# Mutating a nanobody against a DUF4810 protein

A helical phenylalanine near the target's C-terminus draws several nanobody side chains around one aromatic ring. The target is a DUF4810 domain-containing protein from an uncultured *Duncaniella* species, and the binder is a 118-residue nanobody. All structures and binding outcomes here are computed predictions, not measurements.

Target sequence: MKHLTTKIVAVSCLVFLTASCMPTTKTLYSWGDYEKASYEYTKDPSDKNTQKLHKCFDQMESKQKGTRKTVPPGICAEKAYLLVKQGKTDEALAMLDKEIKLYPESKPFIEKIKKQITQ

Starting nanobody: QVQLVESGGGLVQPGGSLRLSCVDSRSLSRSSVPNWYRQAPGKERELVAALFLPILTLYADSVKGRFTISRDNAKNTVYLQMRDLKPEDTAVYYCNLFDLVTGVETPWGQGTQVTVSS

Backbone model:
């Protein structure tokens, strides 16, 4: 039995033409080059791509340009995972605690990550 | 408001493969964690896989190495690629999204049945 599916044909890109005073040209978070850096790492987890990804994380933390003025949700946890791969478990655990501090509602998932990396 | 539609289940023989799909009628949020759960008859629903972000995935021990979760943001679709299927994988499979910021989960859909039997 099929549930209702709603297909919305793209009506128009005209909506962006109606507002000369759009409330913001900024998003909640700036991601920098994360999408490309993370993709390259998943294809080839070389030292070079690991270093590029770490720099991307550091920029999101220290040079955040999004309106929330903080690192995007999940990024501290991903940095922790990368740190574990590098044998830096203490630093990884600190990053997971930072994730929970910034996003308390993520705690159920972060605790699962902690279990996985400390086994 | 968000509705997820699971598909791709079916009857397969042991050792077979299936790819489950989960389509969101609206765009996937970057703060949303796609999850796959399964529930076999008489058992509690269990987490099978979660895609936290592209690098960080979680898998149940029973499926590690055999199942892969992924997403295609252009298609608003989350996948569960299942390989080397076993009779104990027989269950109804459900997807949902967990929002890291709000802690809210999408409601359960009807799921998609996977049956592994000779």

Numbering is sequential along each chain, without an antibody scheme. Mutated residues belong to the nanobody and the partners they touch to the target. Each candidate is built on, and compared with, the best design so far. Its mutations arrive together, so individual effects can only be inferred.

## Leucine 53 to lysine, phenylalanine 98 to aspartate, threonine 102 to phenylalanine

Leu53 in CDR2 rests against Gly74, Ile75 and Glu78. In CDR3, Phe98 meets that target ring, Phe109, while Thr102 grazes Glu105.

The calculation disfavors this candidate. Lys53 keeps only Glu78, Asp98 finds no stable partner, and Phe102 remains peripheral. Replacing hydrophobic contacts with charged groups probably explains the loss.

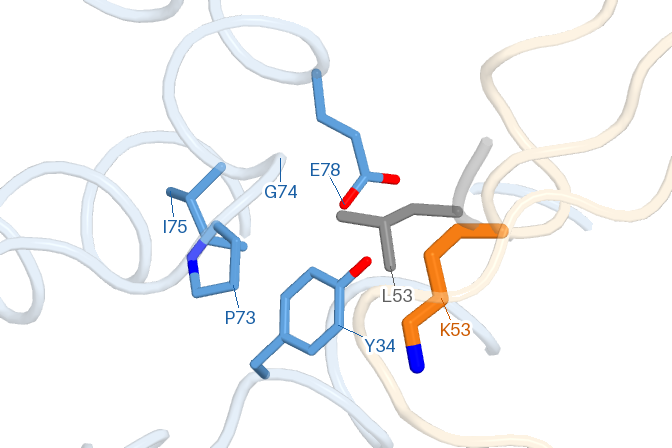
Leucine 53 to lysine near target Gly74, Ile75 and Glu78, with the old side chain gray, the new one orange and target residues blue. Dashes in these pictures mark polar contacts in a single prediction; some don't hold up in repeat predictions, and the text doesn't count them.

## Asparagine 35 to phenylalanine, phenylalanine 52 to tyrosine, leucine 100 to serine

Asn35 in CDR1 touches Phe109. Phe52 in CDR2 spans Gly74, Ala77, Phe109, Ile110 and Ile113, and Leu100 in CDR3 covers Pro73 and Ser106.

This combination is strongly disfavored. The model cannot place it reliably, so contacts offer no explanation.

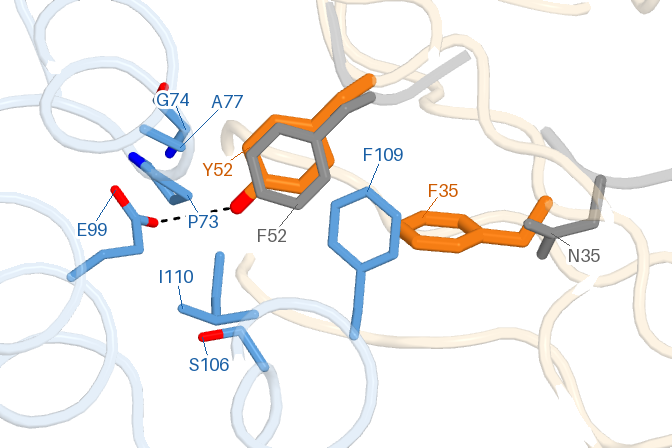
Phenylalanine 52 to tyrosine and asparagine 35 to phenylalanine near target Ala77 and Phe109.

## Serine 31 to isoleucine, phenylalanine 98 to leucine, leucine 100 to asparagine

Ser31 in CDR1 and Leu100 share Pro73, while Phe98 leans on Phe109.

The calculation goes heavily against the candidate and yields no dependable structure. Weaker packing at positions 98 and 100 is one possible cause.

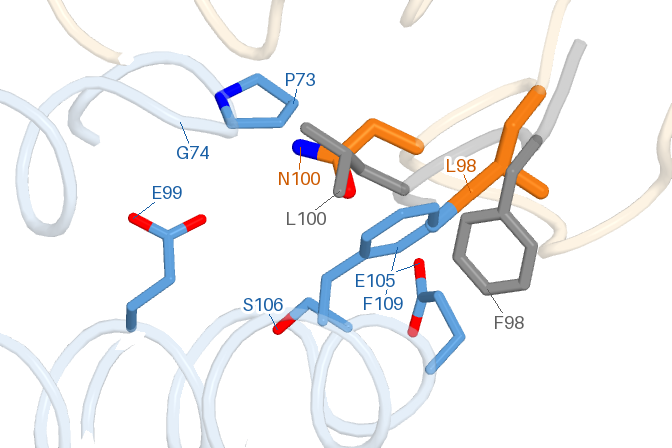
Leucine 100 to asparagine and phenylalanine 98 to leucine near target Pro73 and Phe109.

## Phenylalanine 52 to tyrosine, leucine 53 to aspartate, threonine 102 to serine

Phe52 and Leu53 meet the target around Gly74, and Thr102 brushes Glu105.

The calculation is essentially indifferent. Tyr52 leaves Phe109 but hydrogen-bonds to the Pro73 backbone, while Asp53 and Ser102 make only glancing contact. Nanobody Thr57 gains a hydrogen bond to Tyr81, so new polar contacts may offset lost packing.

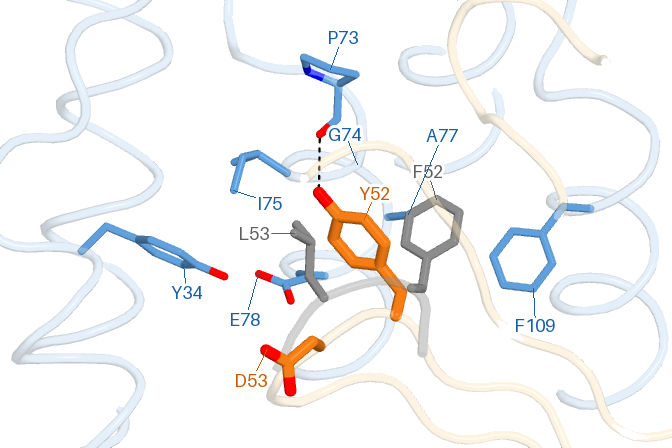
Phenylalanine 52 to tyrosine and leucine 53 to aspartate near target Pro73, Gly74 and Glu78.

## Serine 31 to threonine, phenylalanine 52 to tyrosine, leucine 53 to phenylalanine

Ser31 touches Pro73, Phe52 reaches Ile113, and Leu53 contacts Ile75.

These mutations are disfavored. Thr31 retains Pro73, but Tyr52 loses Ile113 and Phe53 exchanges Ile75 for Pro73. Nanobody Leu56 also loses its backbone hydrogen bond to Glu78, suggesting that the larger side chains unsettle CDR2.

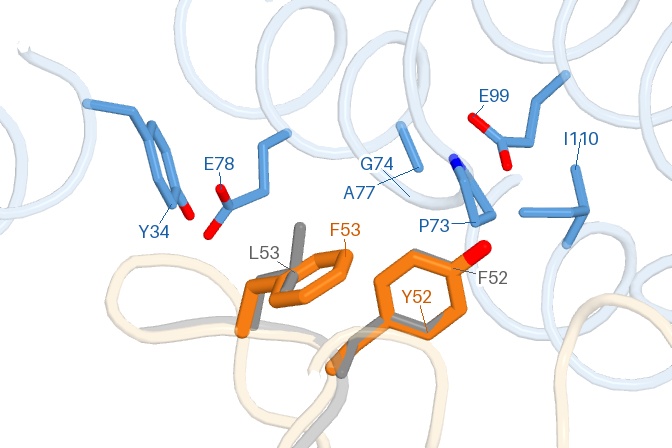
Phenylalanine 52 to tyrosine and leucine 53 to phenylalanine near target Gly74 and Glu78.

## Serine 31 to asparagine, proline 54 to serine, leucine 100 to glutamine

Ser31 and Leu100 flank Pro73, and Pro54 in CDR2 sits against Tyr34.

The calculation favors this candidate, which becomes the best design so far and carries all three mutations forward. Asn31 keeps Pro73, as does Gln100, which adds a hydrogen bond to the Gly74 backbone. Ser54 hydrogen-bonds to Tyr34, Ser38 and Glu78. Serine offers a hydroxyl and a backbone NH that proline lacks, which plausibly suits this polar patch.

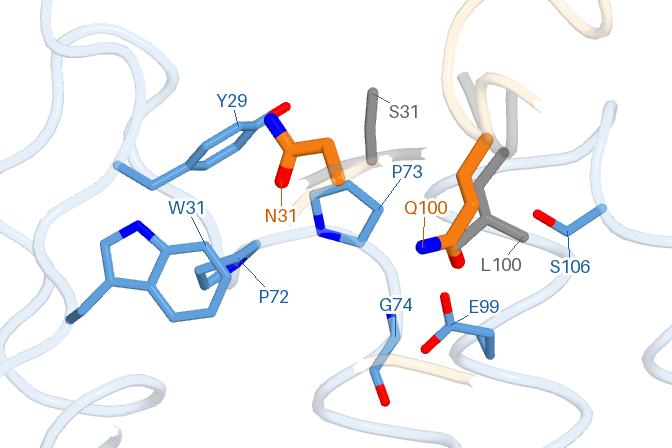
Leucine 100 to glutamine and serine 31 to asparagine near target Pro73 and Gly74.

## Asparagine 35 to aspartate, leucine 53 to isoleucine, valine 101 to proline

Asn35 contacts Phe109, and Val101 in CDR3 contacts Tyr103. Leu53 now lies among Trp31, Tyr34, Gly74, Ile75 and Glu78.

The result is sharply disfavored, with no trustworthy placement. A charge beside Phe109 or altered loop geometry could be responsible.

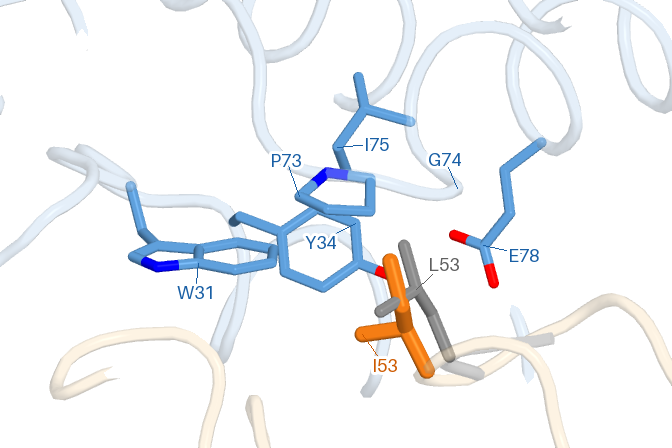
Leucine 53 to isoleucine near target Trp31, Tyr34 and Ile75.

## Leucine 53 to valine, serine 54 to glutamine, phenylalanine 98 to isoleucine

Leu53 and Ser54 both engage Tyr34 and Glu78, while Phe98 covers Glu105, Ser106 and Phe109.

The calculation disfavors the set by a wide margin. Val53 retains only Tyr34 and Gly74, Gln54 keeps just the backbone hydrogen bond to Glu78 among its polar links, and Ile98 reaches only Phe109. Thinner packing and lost hydrogen bonds probably both contribute.

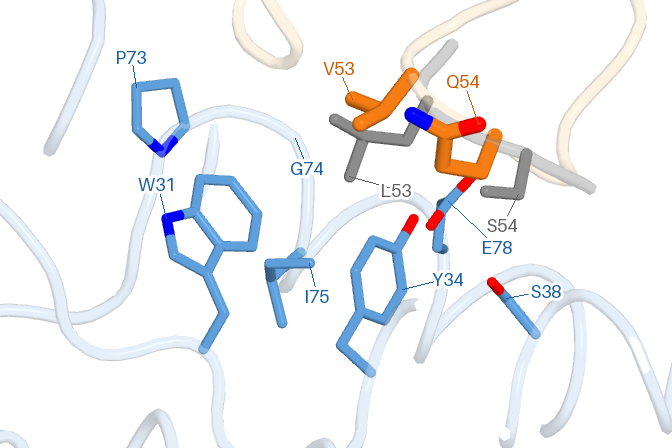
Leucine 53 to valine and serine 54 to glutamine near target Tyr34, Ser38 and Glu78.

## Phenylalanine 52 to proline, serine 54 to arginine, threonine 57 to tyrosine

Within CDR2, Phe52 meets Phe109, Ile110 and Ile113, Ser54 bonds to Tyr34, Ser38 and Glu78, and Thr57 skims Gln116.

This candidate is disfavored. Arg54 forms a salt bridge with Glu35 and Tyr57 a backbone hydrogen bond with Gln116. These apparently cannot repay Pro52's lack of lasting contact and the lost bonds to Tyr34 and Ser38.

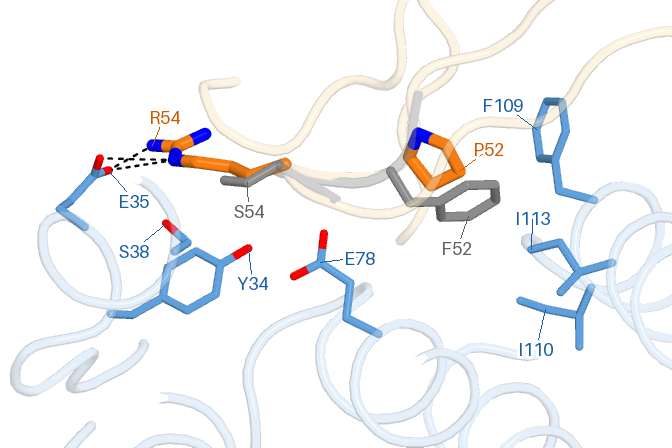
Serine 54 to arginine and phenylalanine 52 to proline near target Glu35 and Phe109.

## Isoleucine 55 to tyrosine, leucine 58 to tryptophan, glutamate 105 to tryptophan

In CDR2, Ile55 contacts Tyr41, Glu78, Tyr81 and Leu82, and Leu58 contacts Phe109 and Lys112. The nanobody's Glu105, in CDR3, has no regular partner.

The calculation strongly disfavors the three aromatics. They may crowd the interface, but no reliable structure emerges to show it.

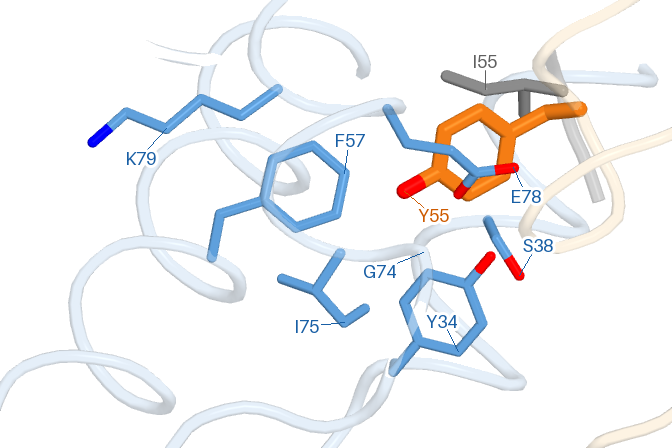
Isoleucine 55 to tyrosine, laid onto the earlier design's pose, near target Tyr34, Phe57 and Glu78.

## Phenylalanine 52 to tyrosine, phenylalanine 98 to threonine, glutamine 100 to glutamate

Phe52 and Phe98 share Phe109, while Gln100 bonds to the Gly74 backbone.

The combination is disfavored. Neither Tyr52 nor Thr98 holds Phe109, which probably weakens the hydrophobic contact. Glu100 keeps Pro73 but loses the hydrogen bond, as expected if glutamine's amide was the donor.

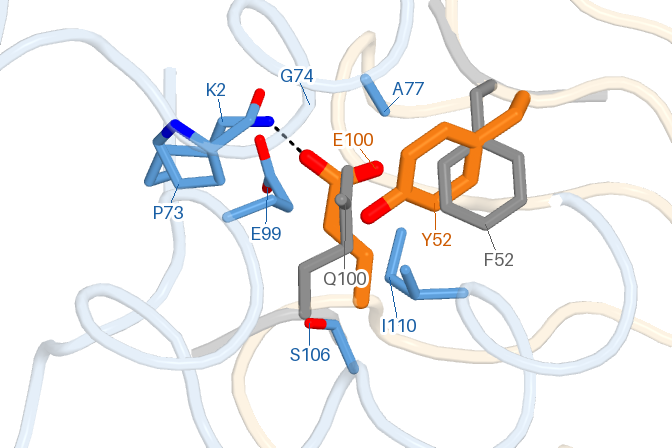
Phenylalanine 52 to tyrosine and glutamine 100 to glutamate near target Pro73 and Gly74.

## Leucine 28 to isoleucine, isoleucine 55 to glycine, aspartate 99 to asparagine

Leu28 in CDR1 and Asp99 in CDR3 have no persistent partners. Ile55 lies against Tyr41, Glu78, Tyr81 and Leu82.

Favored by the calculation, this becomes the best design so far, with all three mutations retained. Ile28 and Asn99 stay off the target and Gly55 only grazes it, but the nanobody shifts. Its Leu56 now occupies much of Ile55's former site, its Arg30 loses a salt bridge to Glu35, and its framework Glu44 gains one to Lys115. Glycine's small size and flexibility may allow this reseating.

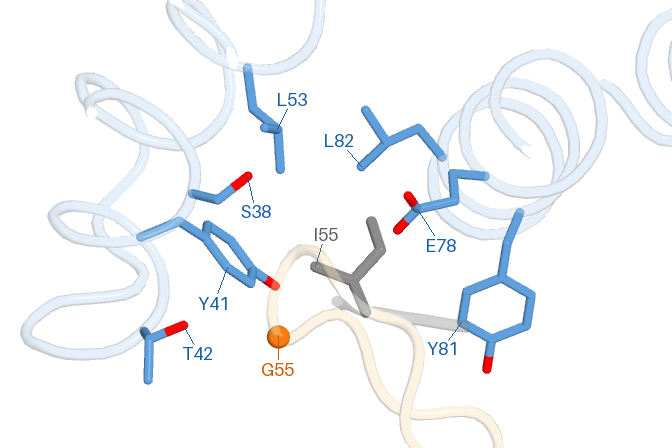
Isoleucine 55 to glycine near target Tyr41, Glu78, Tyr81 and Leu82.

## Phenylalanine 98 to glycine, valine 101 to leucine, valine 104 to arginine

In CDR3, Phe98 covers Ser106 and Phe109, Val101 brushes Pro73 and Glu105, and Val104 lacks a steady partner.

The candidate is heavily disfavored and cannot be placed with confidence. Removing the ring beside Phe109 is a plausible cause.

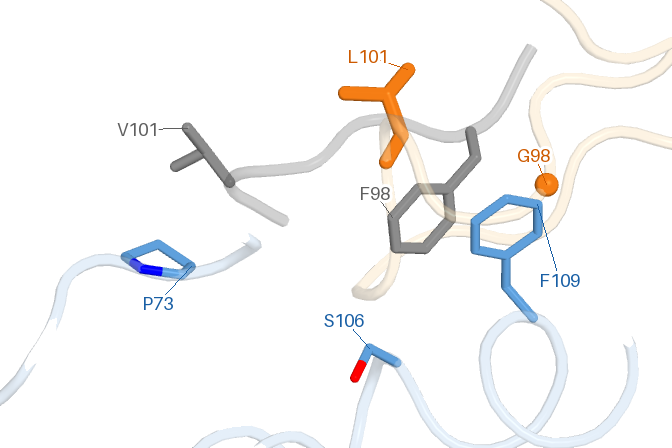
Valine 101 to leucine and phenylalanine 98 to glycine, laid onto the earlier design's pose, near target Pro73, Ser106 and Phe109.

## Leucine 53 to isoleucine, glycine 55 to proline, leucine 56 to asparagine

Leu53 and Gly55 touch the target only lightly. Leu56 in CDR2 nestles among the target's Tyr41, Leu53, Phe57, Glu78 and Leu82.

The calculation weighs strongly against this set. Ile53 meets Tyr34 and Pro55 meets Thr42, but Asn56 leaves the pocket for Tyr81 and Lys85. A polar amide probably suits that largely hydrophobic site poorly, and proline may stiffen the loop.

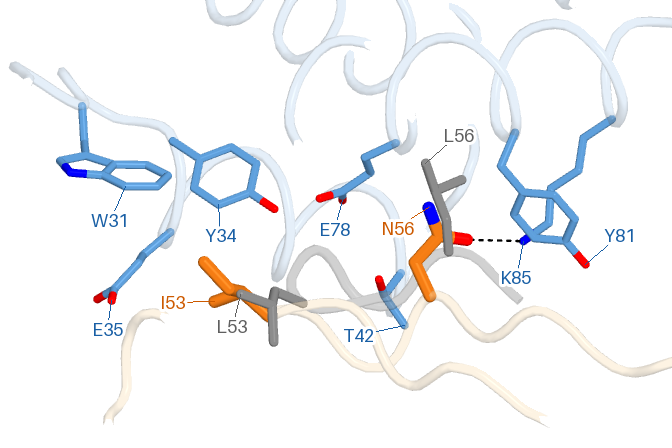
Leucine 56 to asparagine and leucine 53 to isoleucine near target Tyr34, Tyr81 and Lys85.

## Leucine 56 to glycine, glutamine 100 to serine, valine 101 to alanine

Leu56 fills its pocket, Gln100 now bonds to the Pro73 backbone, and Val101 skims Pro73.

These smaller residues are greatly disfavored. Ser100 preserves the hydrogen bond and Ala101 stays marginal, whereas Gly56 merely brushes Tyr81. The vacated pocket is the likeliest cost, and the salt bridge to Lys115 also disappears.

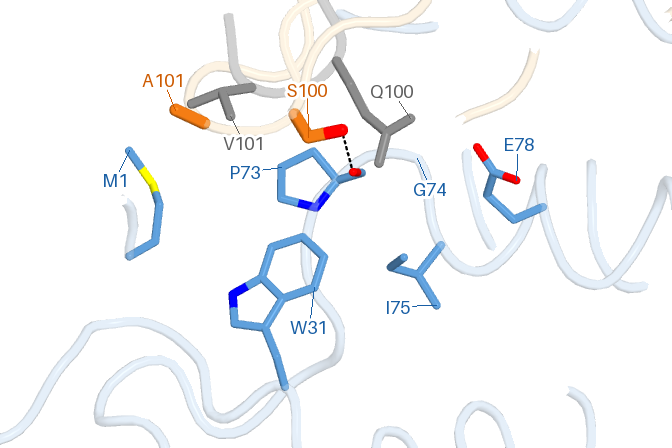
Glutamine 100 to serine and valine 101 to alanine near target Trp31 and Pro73.

## Serine 54 to valine, threonine 57 to valine, tyrosine 59 to serine

In CDR2, Ser54 hydrogen-bonds to Tyr34, Thr42 and Glu78. Thr57 makes a backbone hydrogen bond with Tyr81, which Tyr59 just touches.

The calculation markedly disfavors the candidate, leaving its placement uncertain. Valine cannot replace Ser54's hydroxyl bond to Glu78, which may contribute.

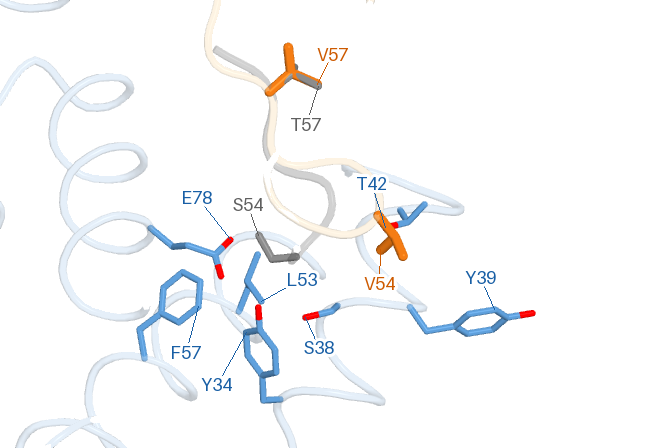
Serine 54 to valine and threonine 57 to valine, laid onto the earlier design's pose, near target Tyr34, Thr42 and Glu78.

## What the target wants from a binder

The best design overall combines Ile28, Asn31, Ser54, Gly55, Asn99 and Gln100. The calculation strongly favors it over the start and models its interface confidently.

Final nanobody: QVQLVESGGGLVQPGGSLRLSCVDSRSISRNSVPNWYRQAPGKERELVAALFLSGLTLYADSVKGRFTISRDNAKNTVYLQMRDLKPEDTAVYYCNLFNQVTGVETPWGQGTQVTVSS

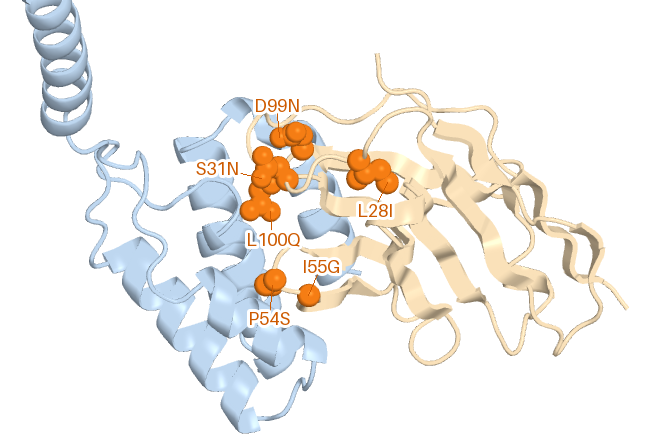
The final complex, with the target pale blue, the nanobody pale orange and side chains that differ from the start as orange spheres.

The predictions favor hydrophobic anchors bordered by hydrogen bonds. Nanobody Leu56 fills the pocket at Tyr41, Phe57 and Leu82, Phe52 and Leu58 cover Tyr81 and Ile113, and Phe98 joins Asn35 against Phe109. They favor a small hydroxyl-bearing residue at 54 beside Glu78, glycine at 55, and glutamine at 100 to reach the backbone around Pro73. At the edge, nanobody Glu44 and Glu105 pair with Lys115 and Lys112.

The predictions argue against shrinking position 56 or making it polar, losing the ring at 98, enlarging Ser54, and crowding CDR2 with further aromatics. Each such change is disfavored wherever it appears, although always alongside other mutations.